This is a series of questions about a designed 78-residue minibinder and its target, the Skp1_POZ domain-containing protein from the nematode Globodera pallida.

Target sequence: MTMALDGSLTEEKIKRIILCQTHDGKVIGVPWNFMVQSNTFLNMWKDLGMEDHIVAGHQEQVDEFIFPLNEISKPIFDQILKWMENHENQSETKLNEDSLTNERVWFTLTDWERKFFDVDFEVLKDYMMAANFLDLRSLYFYAIQEGTRCIMDREPMEVREMLGLDTE

Starting binder sequence: MSKEKKRSMLYKIVQLRIMVEALEPRLRFLKWTGGDEEEIEEVEEEIEEKEEEFEEKMEEYEEEEEEEEEEEEEEEEE

The predicted pose of the binder on its target:
């Protein structure tokens, strides 16, 4: 009995659509399997006790849940969704960065990833910001790497300008 | 400076900048809603720490780029 209920809830959760609201006010339905790549989403879902509400059989708080996409516009989130779809079922454990030594991990991009990052630096910065908010680690490390590639040949003052620094 | 060292420094600079920029909206929200004072202080401290790290790394990068430019000028005079 209890084991069957847990299996049913897991299967229902996998099929679930999560409503996300972008900074510019658009509401987008996202498959659960995409959103589990976001540790920010998973932590909020857990902290709000959504699984307990589901088990209790009263869905009002669950049905009313809208995940806020702070500082993320719909055009940027549409790209994030493409990344989530392409990297569904990928292990984050193969993404590695040693934060104690600042040793970098340089990734070789697939053809799909190369096309994904063939965008202006301002869009790359939007990817970095979105990935950081979502705690979408795969995109975060790749976007930082690709942003670095874009500024490698710039003068230091231009680098400050591109990173949005106040030069007063 | 070697190309590899430059890439590593710039990677860290970009990473630090994004960390700061991501925390600032969170701080503004916490202050606006009257959030937990302990959490506000933790976020403020993290922003200050990352901003300081960013400026230190950016200054280091600028100094090494200036040194490389000076070395090139000296070699051309020979």
């Amino acid at each position: 009995m209890t084991m069957a209920l847990d299996g049913s809830l897991t299967e229902e959760k996998i099929k679930r659509i999560i409503l996300c609201q972008t900074h510019d006010g658009k509401v987008i339905g996202v498959p659960w399997n995409f959103m589990v790549q976001s540790n920010t989403f998973l932590n909020m879902w857990k902290d709000l006790g959504m699984e307990d509400h589901i088990v209790a059989g009263h869905q009002e708080q669950v049905d009313e849940f809208i995940f806020p996409l702070n500082e993320i516009s719909k055009p940027i989130f549409d790209q994030i969704l493409k990344w989530m779809e392409n990297h569904e079922n990928q292990s984050e454990t193969k993404l590695n960065e040693d934060s104690l030594t600042n040793e970098r991990v340089w990734f070789t991009l697939t053809d799909w990833e190369r096309k994904f990052f063939d965008v202006d630096f301002e869009v790359l910065k939007d990817y970095m910001m979105a990935a950081n908010f979502l705690d979408l680690r795969s995109l975060y490390f790749y976007a930082i790497q690709e942003g670095t590639r874009c500024i490698m040949d710039r003068e230091p003052m231009e680098v400050r300008e591109m990173l949005g620094l106040d030069t007063e | 400076m070697s190309k590899e060292k430059k890439r590593s420094m710039l990677y860290k600079i970009v990473q630090l900048r994004i960390m700061v920029e991501a925390l600032e909206p969170r701080l503004r929200f916490l202050k606006w809603t009257g959030g937990d004072e302990e959490e506000i202080e933790e976020v403020e401290e993290e922003i200050e720490e990352k901003e300081e790290e960013f400026e230190e790394k950016m200054e280091e990068y600028e100094e090494e780029e200036e040194e490389e430019e000076e070395e090139e000028e000296e070699e051309e005079e020979e």

Every structure and every effect on binding described here is computed, scored by a model's view of the interface, and none has been measured.

Q: Three changes go together into helix 2 of the starting binder: M58Q, Y61V and E62N. How would you characterise their impact on the bound state?

A: The bound state is predicted to be destabilised, so the starting design stays the best so far. Binder Met58 lies against target Pro156, Val159 and Arg160, while Gln58 keeps only a slight contact with Arg160. Tyr61 loses its place on Pro156 when it becomes Val, and Asn62 gives up the salt bridge that Glu62 makes with Arg160. The likely reason is the combined loss of apolar contact and a charge pair; the shares cannot be separated.

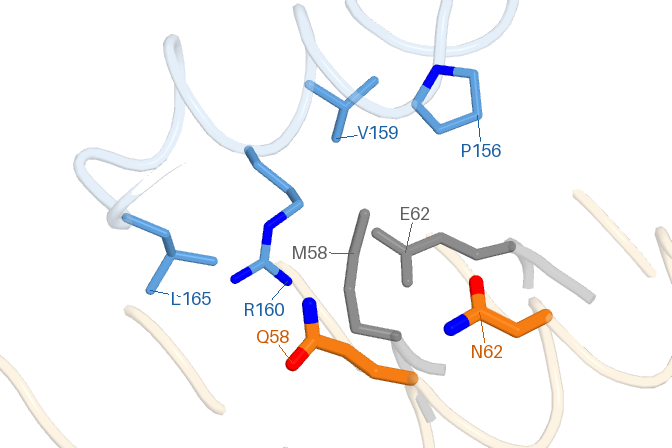
M58Q and E62N beside target Pro156, Val159, Arg160 and Leu165, with the old side chains gray, the new ones orange and the target's residues blue. Only one of the repeated predictions is pictured each time, with dashes for its possible hydrogen bonds; only those that persist from model to model count as bonds in the text.

Q: Now the starting design takes two other changes in helix 2, F54L and M58F. Evaluate their effect on the affinity of the binder for the target.

A: Affinity is predicted to increase, and this mutant becomes the best design so far. Binder Phe58 sits against target Val159, Arg160 and Leu165, where Met58 touches Pro156, Val159 and Arg160. Leu54 keeps only a light contact with Leu165, whereas Phe54 also reaches Leu163. In helix 1, Glu21 loses its salt bridge with target Lys125. A large aromatic at 58 probably suits this largely apolar patch, though the two changes are not tested apart.

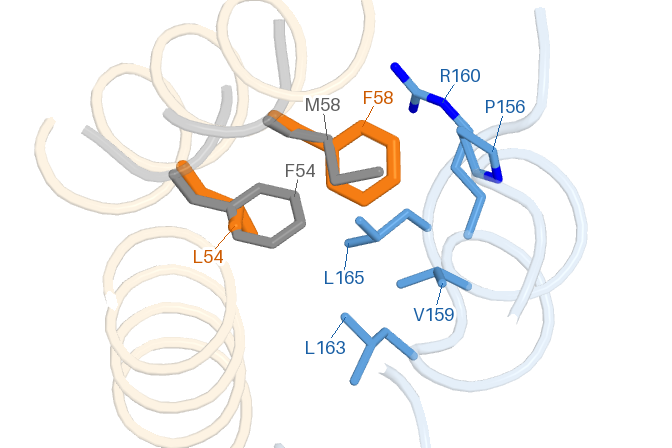
M58F and F54L beside target Pro156, Val159, Arg160, Leu163 and Leu165.

Q: K3R, R7F and P25A are added to the best design so far, all in helix 1. How do they alter the way the binder recognises the target?

A: Recognition is predicted to improve, and all three changes are carried forward. Binder Arg3 stays on target Met152, as Lys3 does, and adds a salt bridge with Asp153. Arg7 touches Trp106 and Met152; Phe7 covers both and also Gln145 and Thr148. Ala25 holds the same contact with Glu71 as Pro25, and nearby Arg28 now pairs with Glu71. Against this, Glu4 loses a hydrogen bond to Trp106 and Tyr11 its contact with Arg104. The broader aromatic contact at 7 is a plausible source of the gain, but the trio is not separated here.

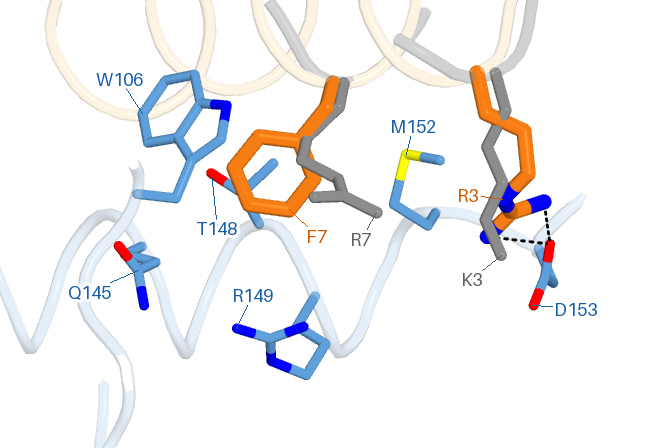
R7F and K3R beside target Trp106, Gln145, Thr148, Arg149, Met152 and Asp153.

Q: How would you characterise the impact of R17K and A22I, both in helix 1 of the best design so far, on the bound state?

A: The bound state is predicted to be essentially unaltered, and neither change is kept. Binder Arg17 hydrogen-bonds to the backbone of target Leu163 and Gly164 and lies on Leu163 and Leu165; Lys17 keeps only the Leu163 contacts. Ile22 settles on Met129 and Asn132, which Ala22 only grazes. One side gains apolar contact while the other loses some bonding, so the two may offset each other.

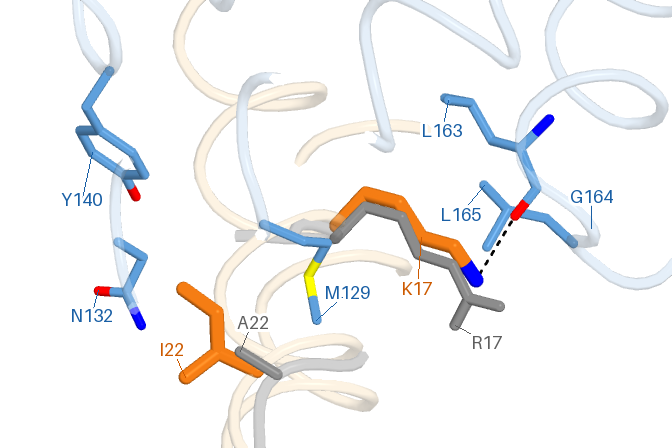
R17K and A22I beside target Met129, Asn132, Tyr140, Leu163, Gly164 and Leu165.

Q: Next come Q15K in helix 1, with E55R and E76T in helix 2. Evaluate their effect on the affinity of the binder for the target.

A: No discernible effect on affinity is predicted, and the best design so far stands. Binder Lys15 makes fuller contact with target Tyr140 and Ile144 than Gln15 does. Glu55 pairs with Arg160; Arg55, carrying the same charge as that residue, makes no steady contact. Position 76 touches nothing before or after. The lost salt bridge seems to cost little in this combination.

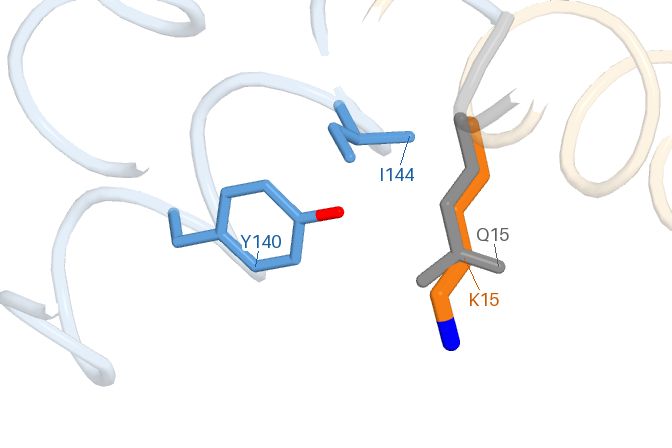
Q15K beside target Tyr140 and Ile144.

Q: How does pairing I13L with Q15K, both in helix 1, alter the way the best design so far recognises the target?

A: Recognition is predicted to be unchanged, so the design is not updated. Binder Leu13 rests on target Leu163, which Ile13 merely brushes, and Lys15 sits on Ile144. Ile18 also touches Lys125, and Glu21 forms a salt bridge with that same lysine. The contacts look richer, yet they do not explain why the prediction fails to move.

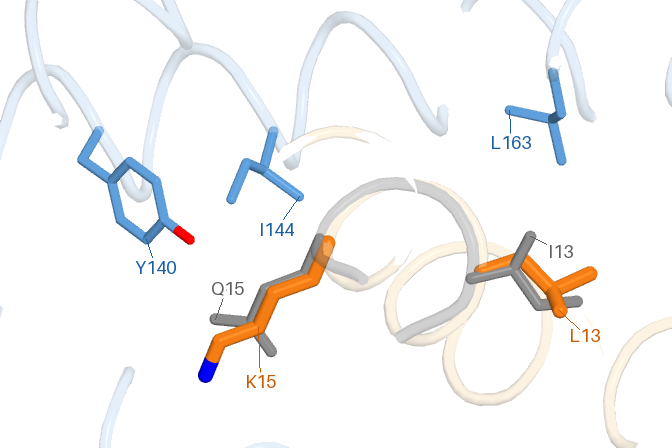
Q15K and I13L beside target Tyr140, Ile144 and Leu163.

Q: How would you characterise the impact of A22I and K31E in helix 1, joined by E46Q in helix 2, on the bound state?

A: The bound state is predicted to be unaltered, and the changes are set aside. Binder Ile22 again fills in against target Met129 and Asn132. Positions 31 and 46 have no steady contact with either residue. Ile18 shifts, gaining Lys125 and Tyr140 but losing Met129, while Arg17 comes near the like-charged Lys125. That shift and the charge repulsion may cancel what Ile22 adds.

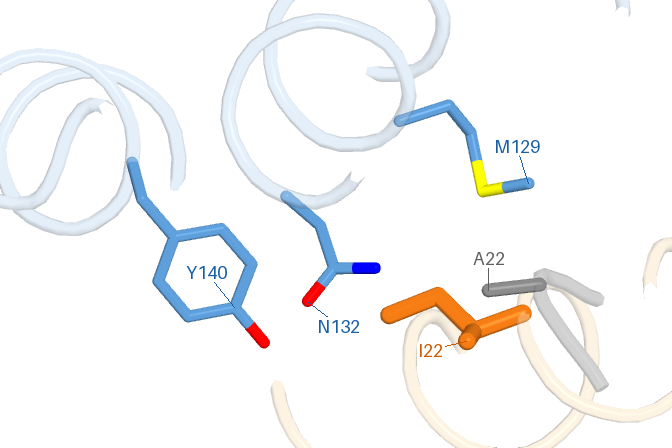
A22I beside target Met129, Asn132 and Tyr140.

Q: The best design so far now receives F7N and A25P in helix 1 and E62L in helix 2. Evaluate their effect on the affinity of the binder for the target.

A: Affinity is predicted to decrease, and the mutant is dropped. Binder Phe7 covers target Trp106, Gln145, Thr148 and Met152; Asn7 retains only Trp106 and Met152. Pro25 has a weaker hold on Glu71 than Ala25. Leu62 rests on Pro156 but loses the salt bridge of Glu62 with Arg160. New contacts from Ser8 and Tyr11 to Arg104 do not make up the difference. The small, polar Asn is a likely contributor, though the other two changes may share the blame.

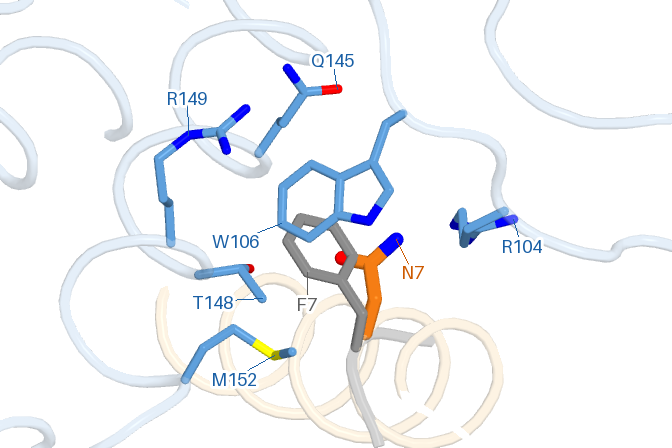
F7N beside target Arg104, Trp106, Gln145, Thr148, Arg149 and Met152.

Q: How do R3Y, R28K and F29Q, all in helix 1, alter the way the best design so far recognises the target?

A: Recognition is predicted to be unchanged, and the design stays as it is. Binder Tyr3 keeps Met152 of the target but cannot keep the salt bridge of Arg3 with Asp153. Lys28 no longer pairs with Glu71, and Gln29 leaves Asn70, which Phe29 touches. Meanwhile Glu4 hydrogen-bonds to Trp106, Ile18 reaches Asn132 and Phe58 reaches Pro156. These contacts at the ends of the interface seem dispensable, or the gains elsewhere cover their loss.

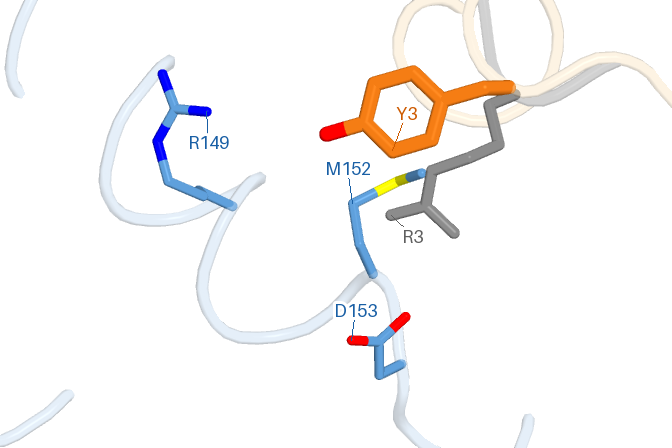
R3Y beside target Arg149, Met152 and Asp153.

Q: R3E and K6A in helix 1 are combined with Y61W in helix 2 of the best design so far. How would you characterise their impact on the bound state?

A: The bound state is predicted to be unaltered, and nothing is carried forward. Binder Glu3 loses the pairing with target Asp153 and only grazes Met152. Ala6 still touches Met152 but drops the hydrogen bond that Lys6 makes to its backbone. Trp61 covers Val159 as well as Pro156, the sole contact of Tyr61. The larger aromatic surface may balance the polar losses.

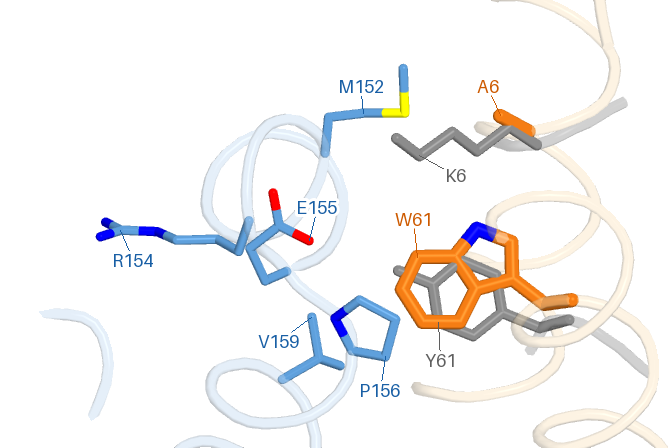
Y61W and K6A beside target Met152, Arg154, Glu155, Pro156 and Val159.

Q: Evaluate the effect of R17K in helix 1 and E66A in helix 2 on the affinity of the best design so far for the target.

A: No discernible effect on affinity is predicted, and the mutant does not replace its parent. Binder Lys17 keeps its hydrogen bond to the backbone of target Leu163 but loses Gly164 and Leu165, both held by Arg17. Position 66 has no steady contact in either form. Keeping the positive charge and one backbone bond may be enough at 17.

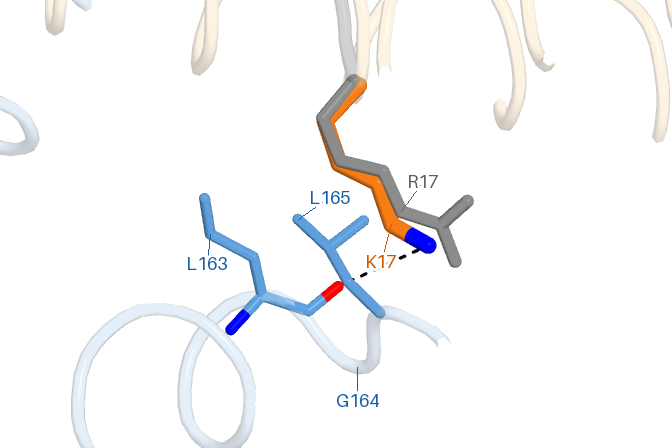
R17K beside target Leu163, Gly164 and Leu165.

Q: How do R3S, V14M and R17Y, three changes in helix 1, alter the way the best design so far recognises the target?

A: Recognition is predicted to be unchanged, and the three are not adopted. Binder Ser3 grazes target Met152 and loses Asp153. Met14 spreads from Met128 and Ile144 to Phe121, Gly147, Ile151 and Leu163 as well. Tyr17 gives up the backbone bonds of Arg17 and instead hydrogen-bonds to Lys125, which Glu21 also pairs with. Wider apolar contact at 14 may offset the losses at 3 and 17.

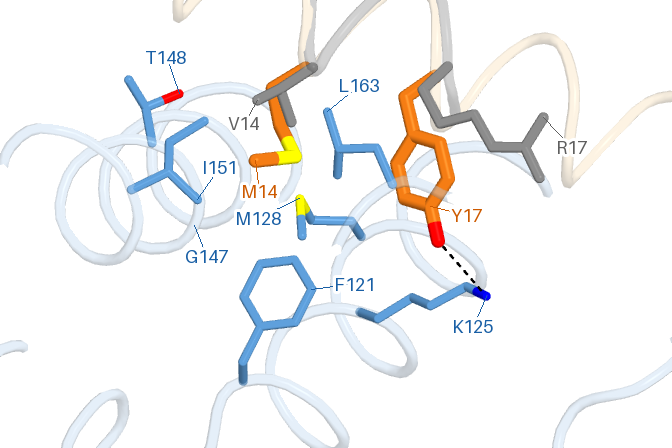
V14M and R17Y beside target Phe121, Lys125, Met128, Gly147, Thr148, Ile151 and Leu163.

Q: How would you characterise the impact of Q15K together with A22I, both in helix 1 of the best design so far, on the bound state?

A: The bound state is predicted to be unaltered, so both are left out. Binder Lys15 sits on target Ile144, and Ile22 on Met129 and Asn132. Glu21 gains a salt bridge with Lys125, while Glu65 in helix 2 lets go of Pro156. The contacts, mostly gains, do not account for the flat result.

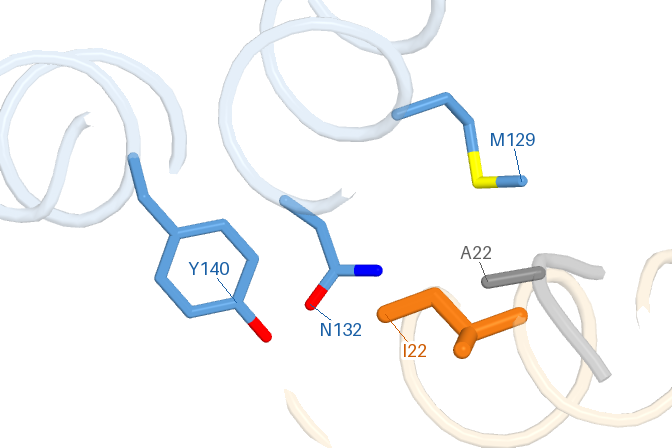
A22I beside target Met129, Asn132 and Tyr140.

Q: Evaluate the effect of I13L and A22I, again in helix 1, on the affinity of the best design so far for the target.

A: No discernible effect on affinity is predicted, and the design is retained unchanged. Binder Leu13 rests on target Leu163, and Ile22 on Met129 and Asn132. Glu21 pairs with Lys125, but Arg17 also approaches that lysine, and Glu62 loses its salt bridge with Arg160. The added apolar contact is perhaps offset by these poorer charge arrangements.

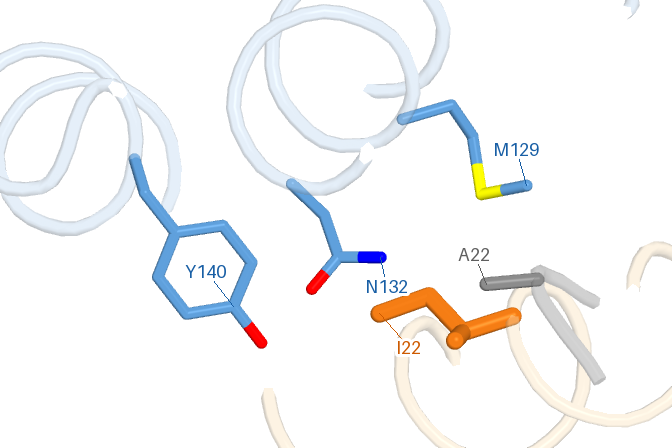
A22I beside target Met129, Asn132 and Tyr140.

Q: How do Y11W and Q15M in helix 1, along with L54E in helix 2, alter the way the best design so far recognises the target?

A: Recognition is predicted to be unchanged, and the best design so far remains. Binder Trp11 keeps target Ile144 but exchanges Gln145 for Thr148. Met15 lies on Phe141 and Ile144, and Glu54 still touches Leu165 as Leu54 does. Swapping one large aromatic for another probably preserves the character of position 11.

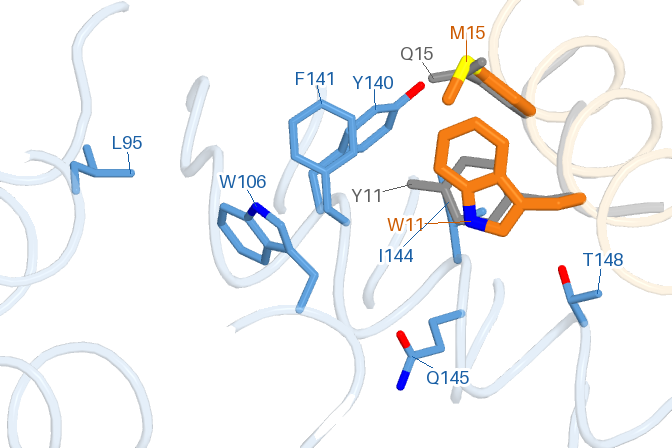
Y11W and Q15M beside target Leu95, Trp106, Tyr140, Phe141, Ile144, Gln145 and Thr148.

Q: How would you characterise the impact of Q15L in helix 1, with E55R and E63A in helix 2, on the bound state of the best design so far?

A: The bound state is predicted to be unaltered, and the changes are not kept. Binder Leu15 sits more fully on target Tyr140 and Ile144 than Gln15. Arg55 once more loses the salt bridge of Glu55 with Arg160, and position 63 has no steady contact either way. Apolar gain at 15 may offset the lost charge pair.

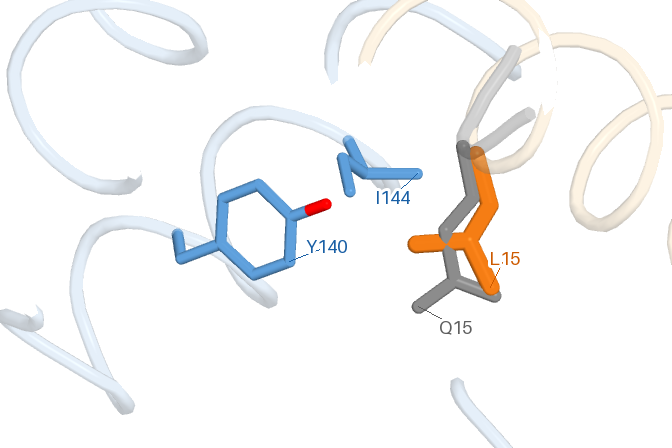
Q15L beside target Tyr140 and Ile144.

Q: Evaluate the effect of L10F and E21Y, both in helix 1, on the affinity of the best design so far for the target.

A: Affinity is predicted to decrease, and the mutant is rejected. Binder Phe10 keeps target Ile151 and Met152 and adds Val159. Tyr21 stays on Met129 and hydrogen-bonds to the backbone of Leu163. Lys6 pairs with Asp153, and Phe7 and Tyr11 touch Arg104. Contacts are gained rather than lost, so they do not explain the decline; one possibility is that the bulkier Phe10 fits poorly.

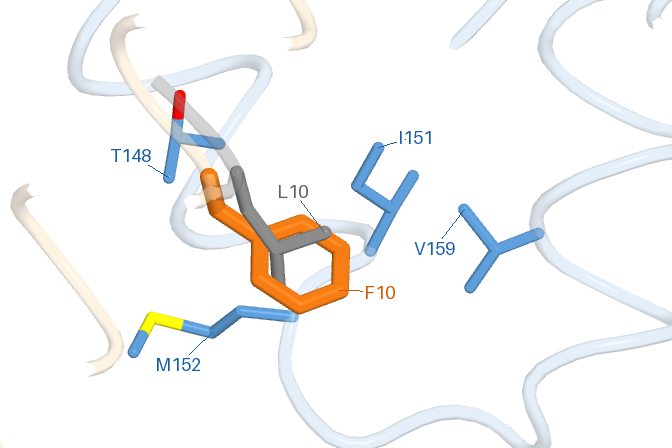
L10F beside target Thr148, Ile151, Met152 and Val159.

Q: Which design is the best overall?

A: It is the mutant that carries F54L, M58F, K3R, R7F and P25A relative to the start, and it is predicted to bind better than the starting design.

Final binder sequence: MSREKKFSMLYKIVQLRIMVEALEARLRFLKWTGGDEEEIEEVEEEIEEKEEELEEKFEEYEEEEEEEEEEEEEEEEE

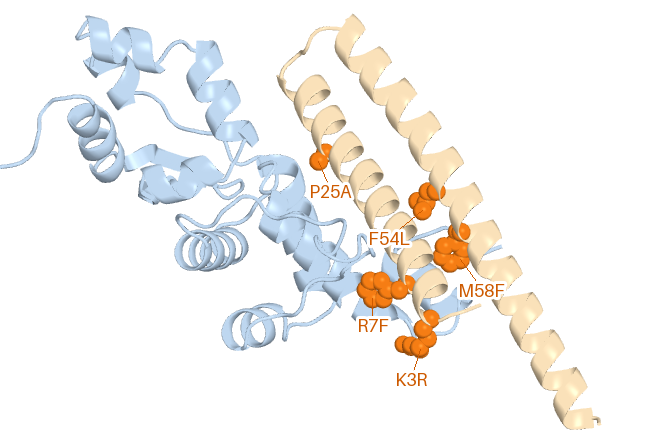
The whole final complex, with the target pale blue, the binder pale orange and the side chains that differ from the start shown as orange spheres.

Q: What does this target want from a binder?

A: The predictions favor two helices that present apolar and aromatic side chains, with charges at the edges. In helix 1, Phe7, Leu10, Tyr11, Val14 and Ile18 carry the core, facing target Trp106, Met128, Met129, Ile144, Ile151 and Met152. In helix 2, Phe58 and Tyr61 cover Pro156, Val159, Arg160 and Leu165.

Position 7 appears to want a broad aromatic: Phe arrives with a gain and Asn with a loss, though position 25 changes both times. Position 58 appears to want a large apolar group, with Phe favored and Gln not, again in mixed company. Aromatics suit 11 and 61, where Trp is tolerated. Leu10 is best left alone, since the one mutant with Phe there fares worse, although E21Y accompanies it.

Other positions are forgiving. Tyr, Glu and Ser at 3, Lys and Tyr at 17, and Lys, Met and Leu at 15 all leave the prediction level, as does Ile at 22 despite its added contact. The salt bridge from Glu55 to Arg160 also seems expendable. Glu62 deserves more caution: both mutants that replace it fare worse, but always alongside other changes. The main things to avoid are small or polar side chains at 7 and 58, and the assumption that more contacts mean tighter predicted binding.